The target is the aerobic respiration control sensor protein ArcB from Rhodobacterales, possibly a single domain of it.

Target sequence: MNRSLKLLYVEDDQFDAAMLVRSFERYAKDMNCHIQIAETVSEAIAQISQTAFDAVLLDWNLTDGSGPDVASHMRATNISAPIIFLSGAWVGSQLAEAENYETIGCLNKVYDRNQIEGIYNLVLRHVA

Starting minibinder sequence: MSTIKLKYEGKEYTVTGSEKKIRKLQILLNILMDPDLDDEEEMEAMAEDGLEALNLDMDLSAEDIVEIALERRKQQ

Modelled complex:
Amino acid sequence: MNRSLKLLYVEDDQFDAAMLVRSFERYAKDMNCHIQIAETVSEAIAQISQTAFDAVLLDWNLTDGSGPDVASHMRATNISAPIIFLSGAWVGSQLAEAENYETIGCLNKVYDRNQIEGIYNLVLRHVA
Amino acid sequence: MSTIKLKYEGKEYTVTGSEKKIRKLQILLNILMDPDLDDEEEMEAMAEDGLEALNLDMDLSAEDIVEIALERRKQQ
Repeated sequence: MNRSLKLLYVEDDQFDAAMLVRSFERYAKDMNCHIQIAETVSEAIAQISQTAFDAVLLDWNLTDGSGPDVASHMRATNISAPIIFLSGAWVGSQLAEAENYETIGCLNKVYDRNQIEGIYNLVLRHVA
Repeated sequence: MSTIKLKYEGKEYTVTGSEKKIRKLQILLNILMDPDLDDEEEMEAMAEDGLEALNLDMDLSAEDIVEIALERRKQQ
């Protein structure tokens, strides 16, 4: 039985959004994943209020705020969907802050098979 | 602003952009070098999306970057 997963990716960079979507299409095509994109904190909050996502993938830096702003809103409004942070480069203070939101992963933006399968398995394991 | 040059079969391509965008071009090339990506139509689609999103000052097409990636695969 294939589990259908609906993921929200909060990302304001067109390259990163395209690469993630294409990499899921390539490496997770048999896994029935549906990726929705939000480009701003405000758009992410609106989509989260309308749809129960199986997980939310958050870029750390966004045009109108940050990934933590989305994560903070989710927890303050009792949305328990698992969170994975993505960044091009991590620093220790960001990793420590990410732990405040009960995140299930903090990953670099690489888009290879291992990362895509890793994201899928993390989400599936958590929602199962 | 940074400028890099890519060489393939005697051709030289000049790419100018921010250091951040140049790093992302390298990420695109690394993605295309995955031997499991063996459908040229899929390679061109990924290259087109990536190059359009980067919007670099360059004389490089999606077909060119696919050819560069395919040549680099042979050297692995």

All structures here are computed rather than measured, as is every verdict on whether a change strengthens, weakens or maintains binding.

Variant 1 makes the replacements D34E, A45L and D49N in the starting binder, which serves as the template. Binder loop residue D34 hydrogen-bonds to target Y27; on helix 2, A45 grazes target R22 and D49 forms a salt bridge with it. The variant is predicted to bind much more weakly, and no reliable complex emerges. Removing the charge opposite R22 may contribute, though the three effects cannot be separated.

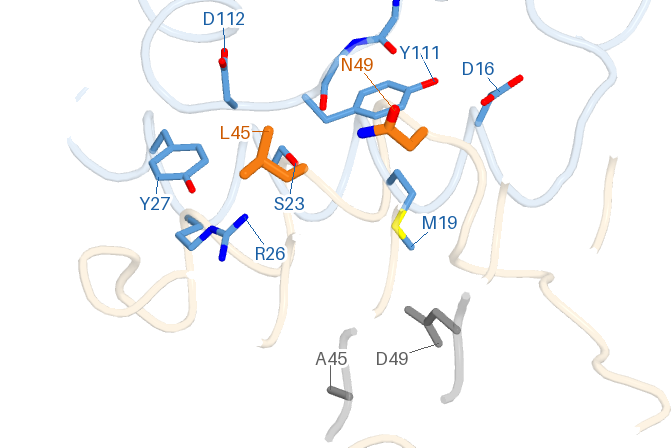
D49N and A45L overlaid on the template's pose near target M19, S23, R26 and Y27, with old side chains gray, new ones orange and target residues blue. Dashes in these pictures mark polar contacts in a single prediction; the text goes by what most predictions agree on, which may be fewer bonds.

Variant 2 combines K24A and A53I. K24, on helix 1, forms salt bridges with target D13 and D16 and lies against target F15, while A53, on helix 2, contacts target Q14 and F15. The modelled interface deteriorates sharply, leaving the binder's position uncertain. Alanine cannot pair with the aspartates, and a branched isoleucine may crowd F15.

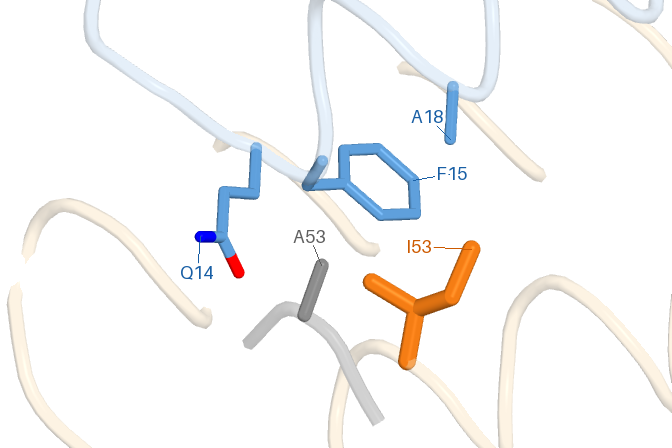
A53I beside target Q14, F15 and A18.

Variant 3 carries L28Y, A45L and L54M. L28 of helix 1 rests on target F15 and M19, L54 of helix 2 also meets F15, and A45 brushes target R22. It scores far below the template and has no dependable docking. The hydrophobic patch may lack room for tyrosine's ring and hydroxyl.

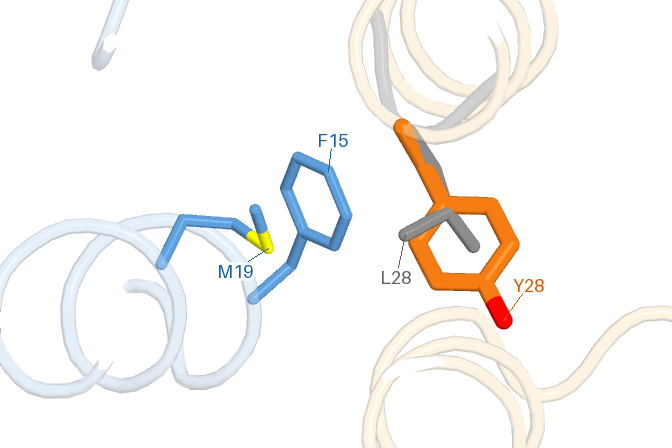
L28Y with target F15 and M19.

Variant 4 introduces K24L, L28W and L54M. All three original residues touch target F15, with K24 also pairing with the target aspartates and L28 reaching target M19. The set is predicted to be highly damaging, and the model cannot place the binder with confidence. Extra hydrophobic bulk seems a poor substitute for the salt bridges and the existing fit.

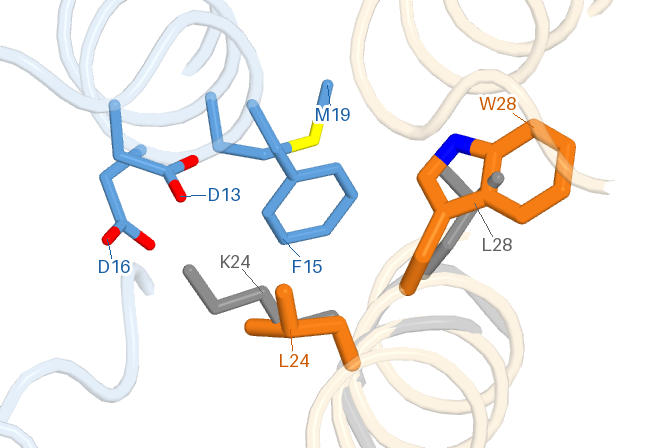
K24L and L28W superimposed on the template's pose, with target D13, F15, D16 and M19.

Variant 5 has I27V, D34W and L54K. I27, on helix 1, contacts target F15 and Y111, D34 hydrogen-bonds to target Y27, and L54 lies against F15. Predicted binding falls steeply, with no trustworthy arrangement of the chains. A shorter side chain at 27 and a charge at 54 could both weaken the nonpolar cover over F15.

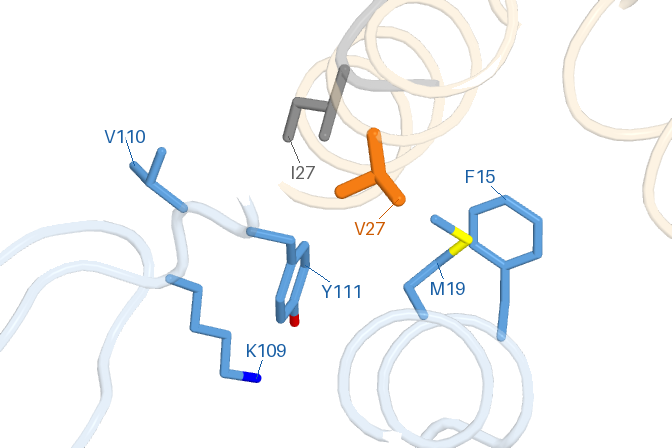
I27V near target F15, M19 and Y111.

Variant 6 alters helix 2 with E42I, D49Y and A53I. E42 only skims target R26, D49 pairs with target R22, and A53 sits against target Q14 and F15. It scores far below the template, and its binding mode is unresolved. Two acids are lost near target arginines, which plausibly spoils the charge match.

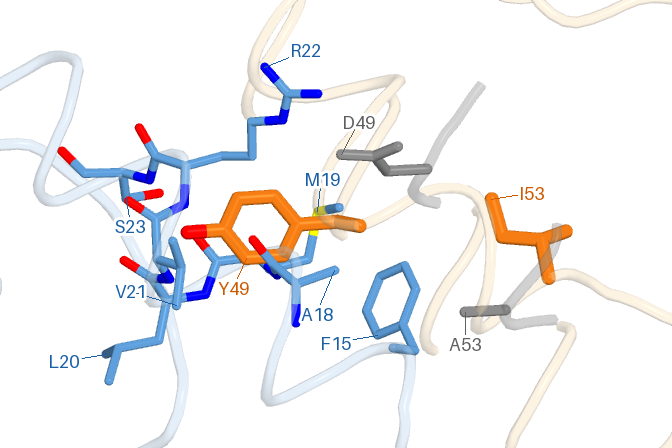
D49Y and A53I overlaid on the template's pose, near target F15, A18, M19 and R22.

Variant 7 brings together L28G, D34I and L54Y. The two leucines contact target F15, L28 also touches target M19, and D34 bonds to target Y27. The modelled interface deteriorates greatly and no convincing complex forms. Glycine removes a hydrophobic side chain and may loosen helix 1, while isoleucine's side chain cannot hydrogen-bond.

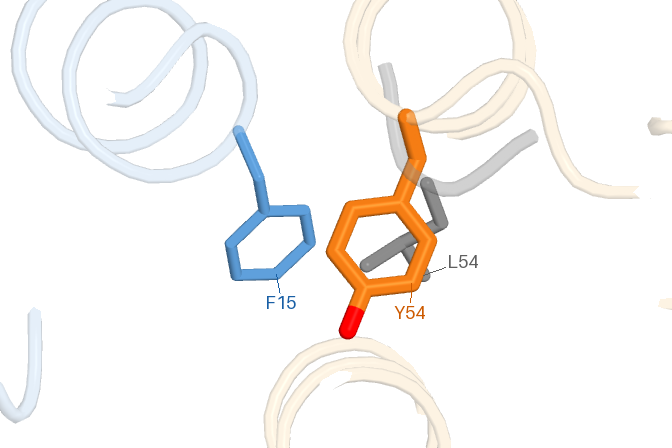
L54Y placed on the template's pose beside target F15.

Variant 8 pairs L28Y with M46D. L28 covers target F15 and M19, and M46, on helix 2, lies along target M19 and R22. The variant is predicted to bind far more weakly, without a well-defined placement. Although aspartate might suit an arginine, it probably cannot replace methionine's nonpolar contact with M19. L28Y, shared with variant 3, is also suspect.

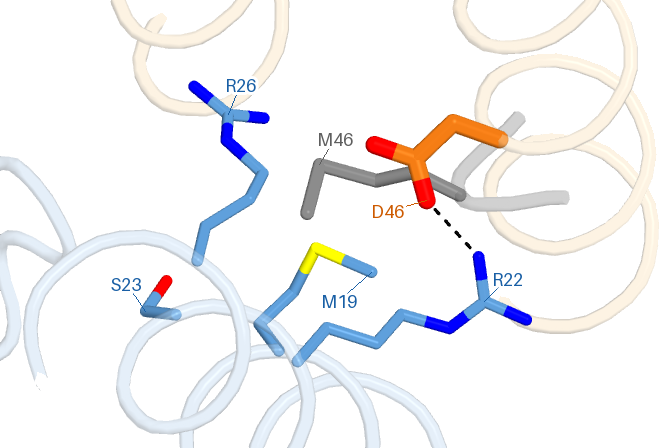
M46D with target M19, R22, S23 and R26.

Variant 9 consists of T3S and D34E. T3, on strand 1, has no consistent contact with the target, and D34 hydrogen-bonds to target Y27. The pair is predicted to be advantageous and the variant becomes the template. S3 stays off the interface, while E34 now lies against target D112 in place of the Y27 bond. Longer reach may help, but the like charges are close and the contacts do not clearly explain the gain. The result suggests that D34E was not the main problem in variant 1.

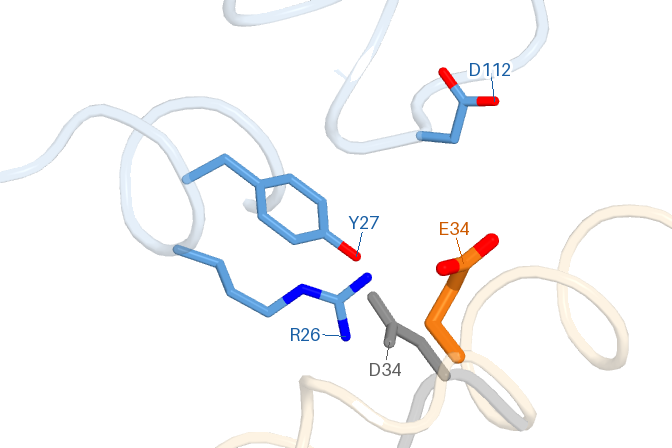
D34E with target R26, Y27 and D112.

Variant 10 adds L37E, A45G and D49E. Loop residue L37 leans on target R26, A45 makes marginal contact with target R22, and D49 forms a salt bridge with R22. The modelled interface improves, and all three replacements enter the template. E37 has no lasting target contact, G45 still just grazes R22, and E49 keeps the salt bridge while also reaching target A18. Binder I31 and E34 gain backbone hydrogen bonds with R26, and E34 bonds to target Y27, although binder D36 loses some packing against target R113. The longer acid and a resettled loop may both help.

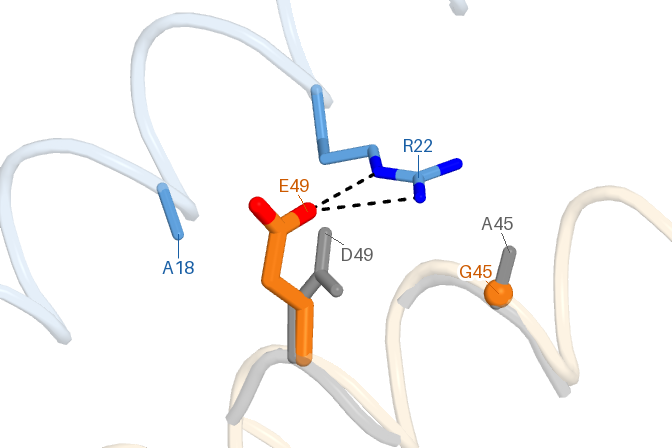
D49E and A45G beside target A18 and R22.

Variant 11 makes L32D, D36Q and G50V. L32 of helix 1 brushes target R26, loop residue D36 lies against R26 and forms salt bridges with it and target R113, and G50 of helix 2 lightly touches target F15 and M19. It scores far below the template, with no reliable docking. Glutamine gives up the charge between the arginines, and valine may not fit where glycine was.

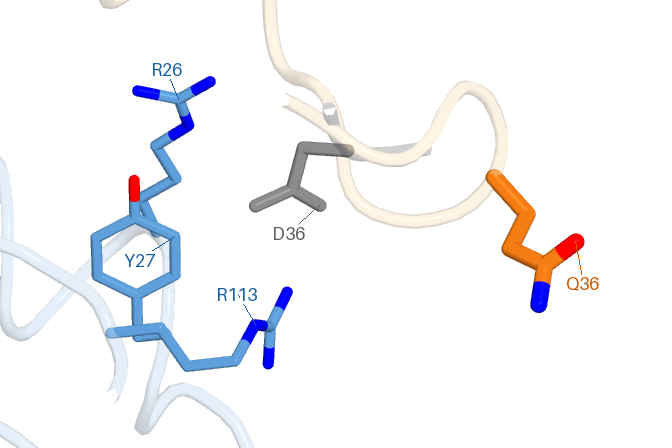
D36Q overlaid on the template's pose, with target R26, Y27 and R113.

Variant 12 carries Y13H, I31L and L70W. Y13, on strand 2, and L70, on helix 3, make no regular target contact. I31, on helix 1, touches target M19 and Y111 and has a backbone hydrogen bond with target R26. The variant is predicted to bind more tightly and takes over as the template. L31 keeps those contacts and adds target D112, binder M43 now meets R26, and H13 and W70 stay off the interface. Leucine's shape may fit better, though the other replacements could act through the fold.

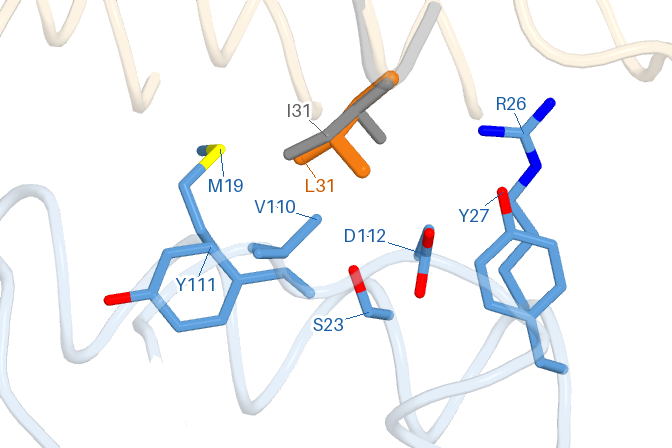
I31L among target M19, R26, Y111 and D112.

Variant 13 combines K24R, L31Q and D36N. K24 pairs with target D13 and D16, L31 contacts target M19, Y111 and D112, and D36 pairs with target R26 and R113. The combination is predicted to be very damaging, and the binder has no settled position. Arginine preserves the charge at 24, so a polar residue at 31 and a neutral one at 36 are the more obvious suspects, without clearing K24R.

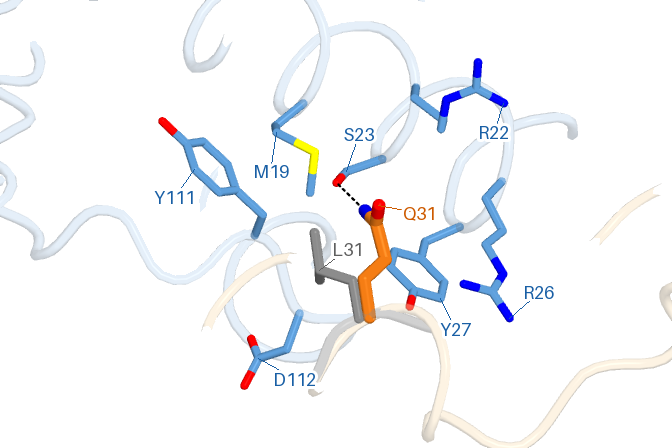
L31Q near target M19, R26, Y111 and D112.

Variant 14 introduces M1S, P35I and R72I, at the N-terminus, in the loop after helix 1 and on helix 3. None of the original residues steadily touches the target. It scores below the template. I35 contacts target R26, and binder D39 and E42 gain salt bridges with target R26 and R22, respectively. However, the backbone hydrogen bonds of binder L31 and E34 with R26 disappear, as does binder D36's salt bridge with target R113. Proline may have held the loop in shape.

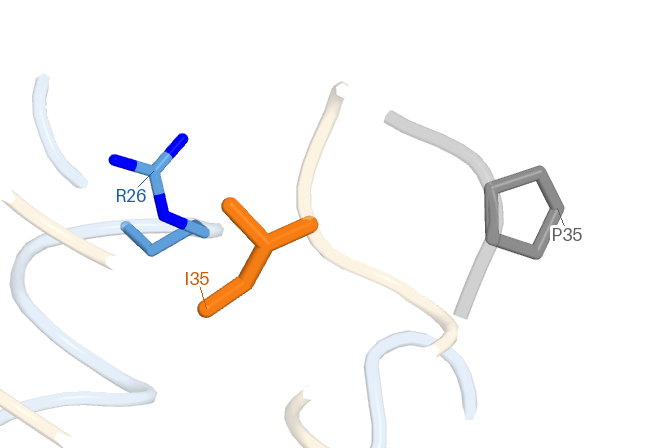
P35I beside target R26, with the old binder superimposed on the new pose.

Variant 15 has K5T and K7E, replacing strand 1 lysines that lack consistent target contacts. The pair is predicted to be tolerated, scoring about level with the template, which is retained. Neither new residue engages the target, probably explaining why the charge change matters so little.

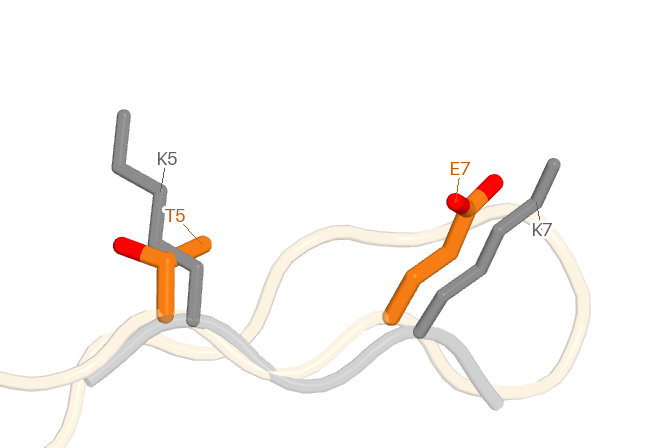
K5T and K7E, with no target residue close enough to draw.

Variant 16 makes L31I, M46N and L54Q. L31 meets target M19, Y111 and D112, M46 lies along target M19 and R22, and L54 touches target F15. The modelled interface deteriorates severely and no credible complex is found. Earlier templates accommodated isoleucine at 31, so the polar amides facing M19 and F15 are the likelier cause.

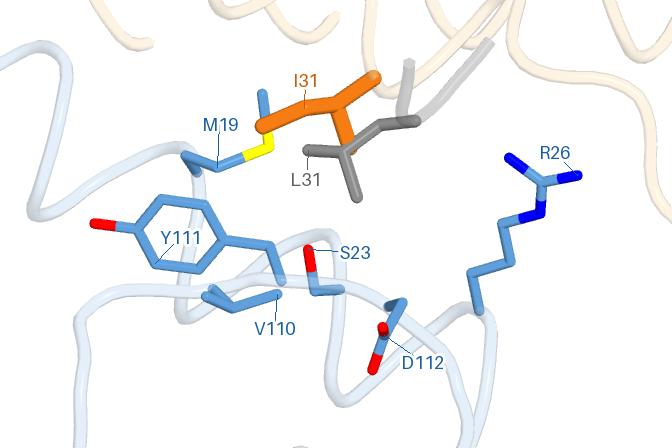
L31I near target M19, R26, Y111 and D112.

Variant 17 pairs K5T with P35I, at strand and loop positions without steady target contacts. It is predicted to bind more weakly than the template. I35 again meets target R26, binder E42 pairs with target R22 and R26, and binder I27 gains contact with target F15. Binder L28 loses target M19, and the backbone hydrogen bonds with R26 again vanish. Since K5T was tolerated in variant 15, this points to P35I and a distorted loop.

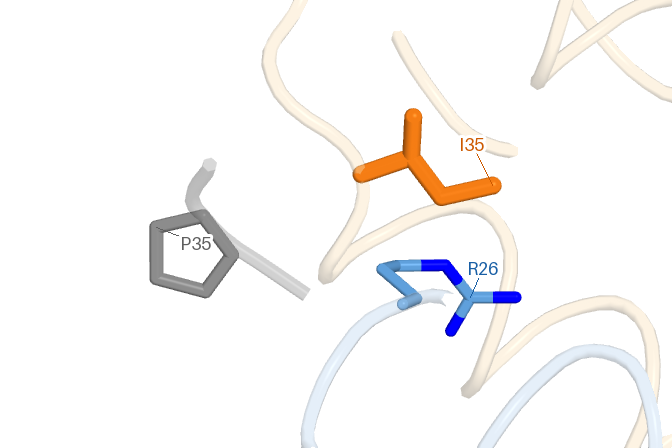
P35I and target R26, with the old binder overlaid on the new pose.

Variant 18 carries K24Y and M43I. K24 forms salt bridges with target D13 and D16 and touches target F15, while M43, on helix 2, rests against target R26. It scores far below the template. Y24 contacts all three of lysine's partners and hydrogen-bonds to D16, I43 still meets R26, and binder I27 gains F15. With packing largely preserved, the lost salt bridges are the likely cause, though M43I may contribute.

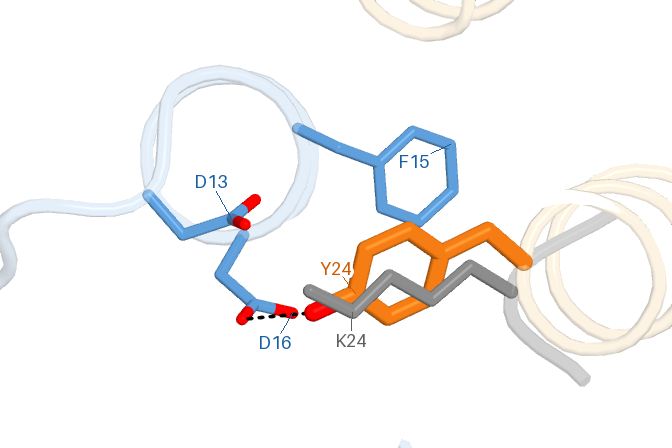
K24Y with target D13, F15 and D16.

The best design is variant 12, which scores far above the starting binder and has a confidently modelled interface. It carries T3S, Y13H, I31L, D34E, L37E, A45G, D49E and L70W.

Final sequence: MSSIKLKYEGKEHTVTGSEKKIRKLQILLNLLMEPDEDDEEEMEGMAEEGLEALNLDMDLSAEDIVEIAWERRKQQ

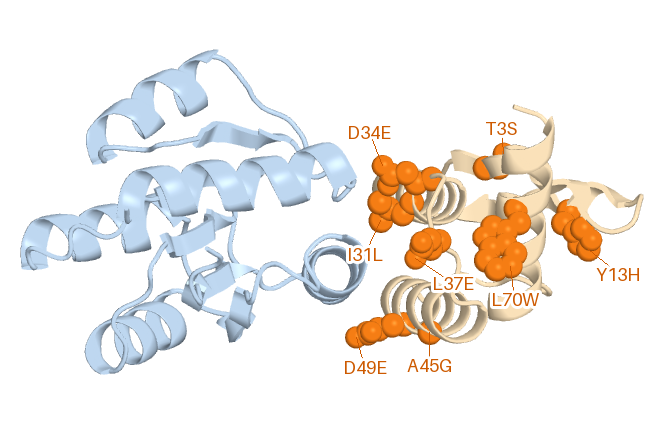
The final complex, with the target pale blue, the binder pale orange and side chains that differ from the start shown as orange spheres.

The predictions favor a close-fitting hydrophobic center over target F15, M19 and Y111, supplied by binder I27, L28, L31, M46 and L54, with a small A53 beside target Q14 and F15. Around it they favor complementary charges: lysine at binder position 24 for target D13 and D16, glutamate at 49 for target R22, and aspartate at 36 for target R26 and R113. They also favor glutamate at 34, bonding to target Y27 and the backbone of R113, and proline at 35, which appears to preserve the backbone hydrogen bonds with R26.

The changes to avoid, by these predictions, are neutralizing those charges, putting polar residues in the hydrophobic center, adding bulk at 28 or 53, and trading the loop proline for an extra contact. Every variant changes several residues, so these preferences are inferred from combinations.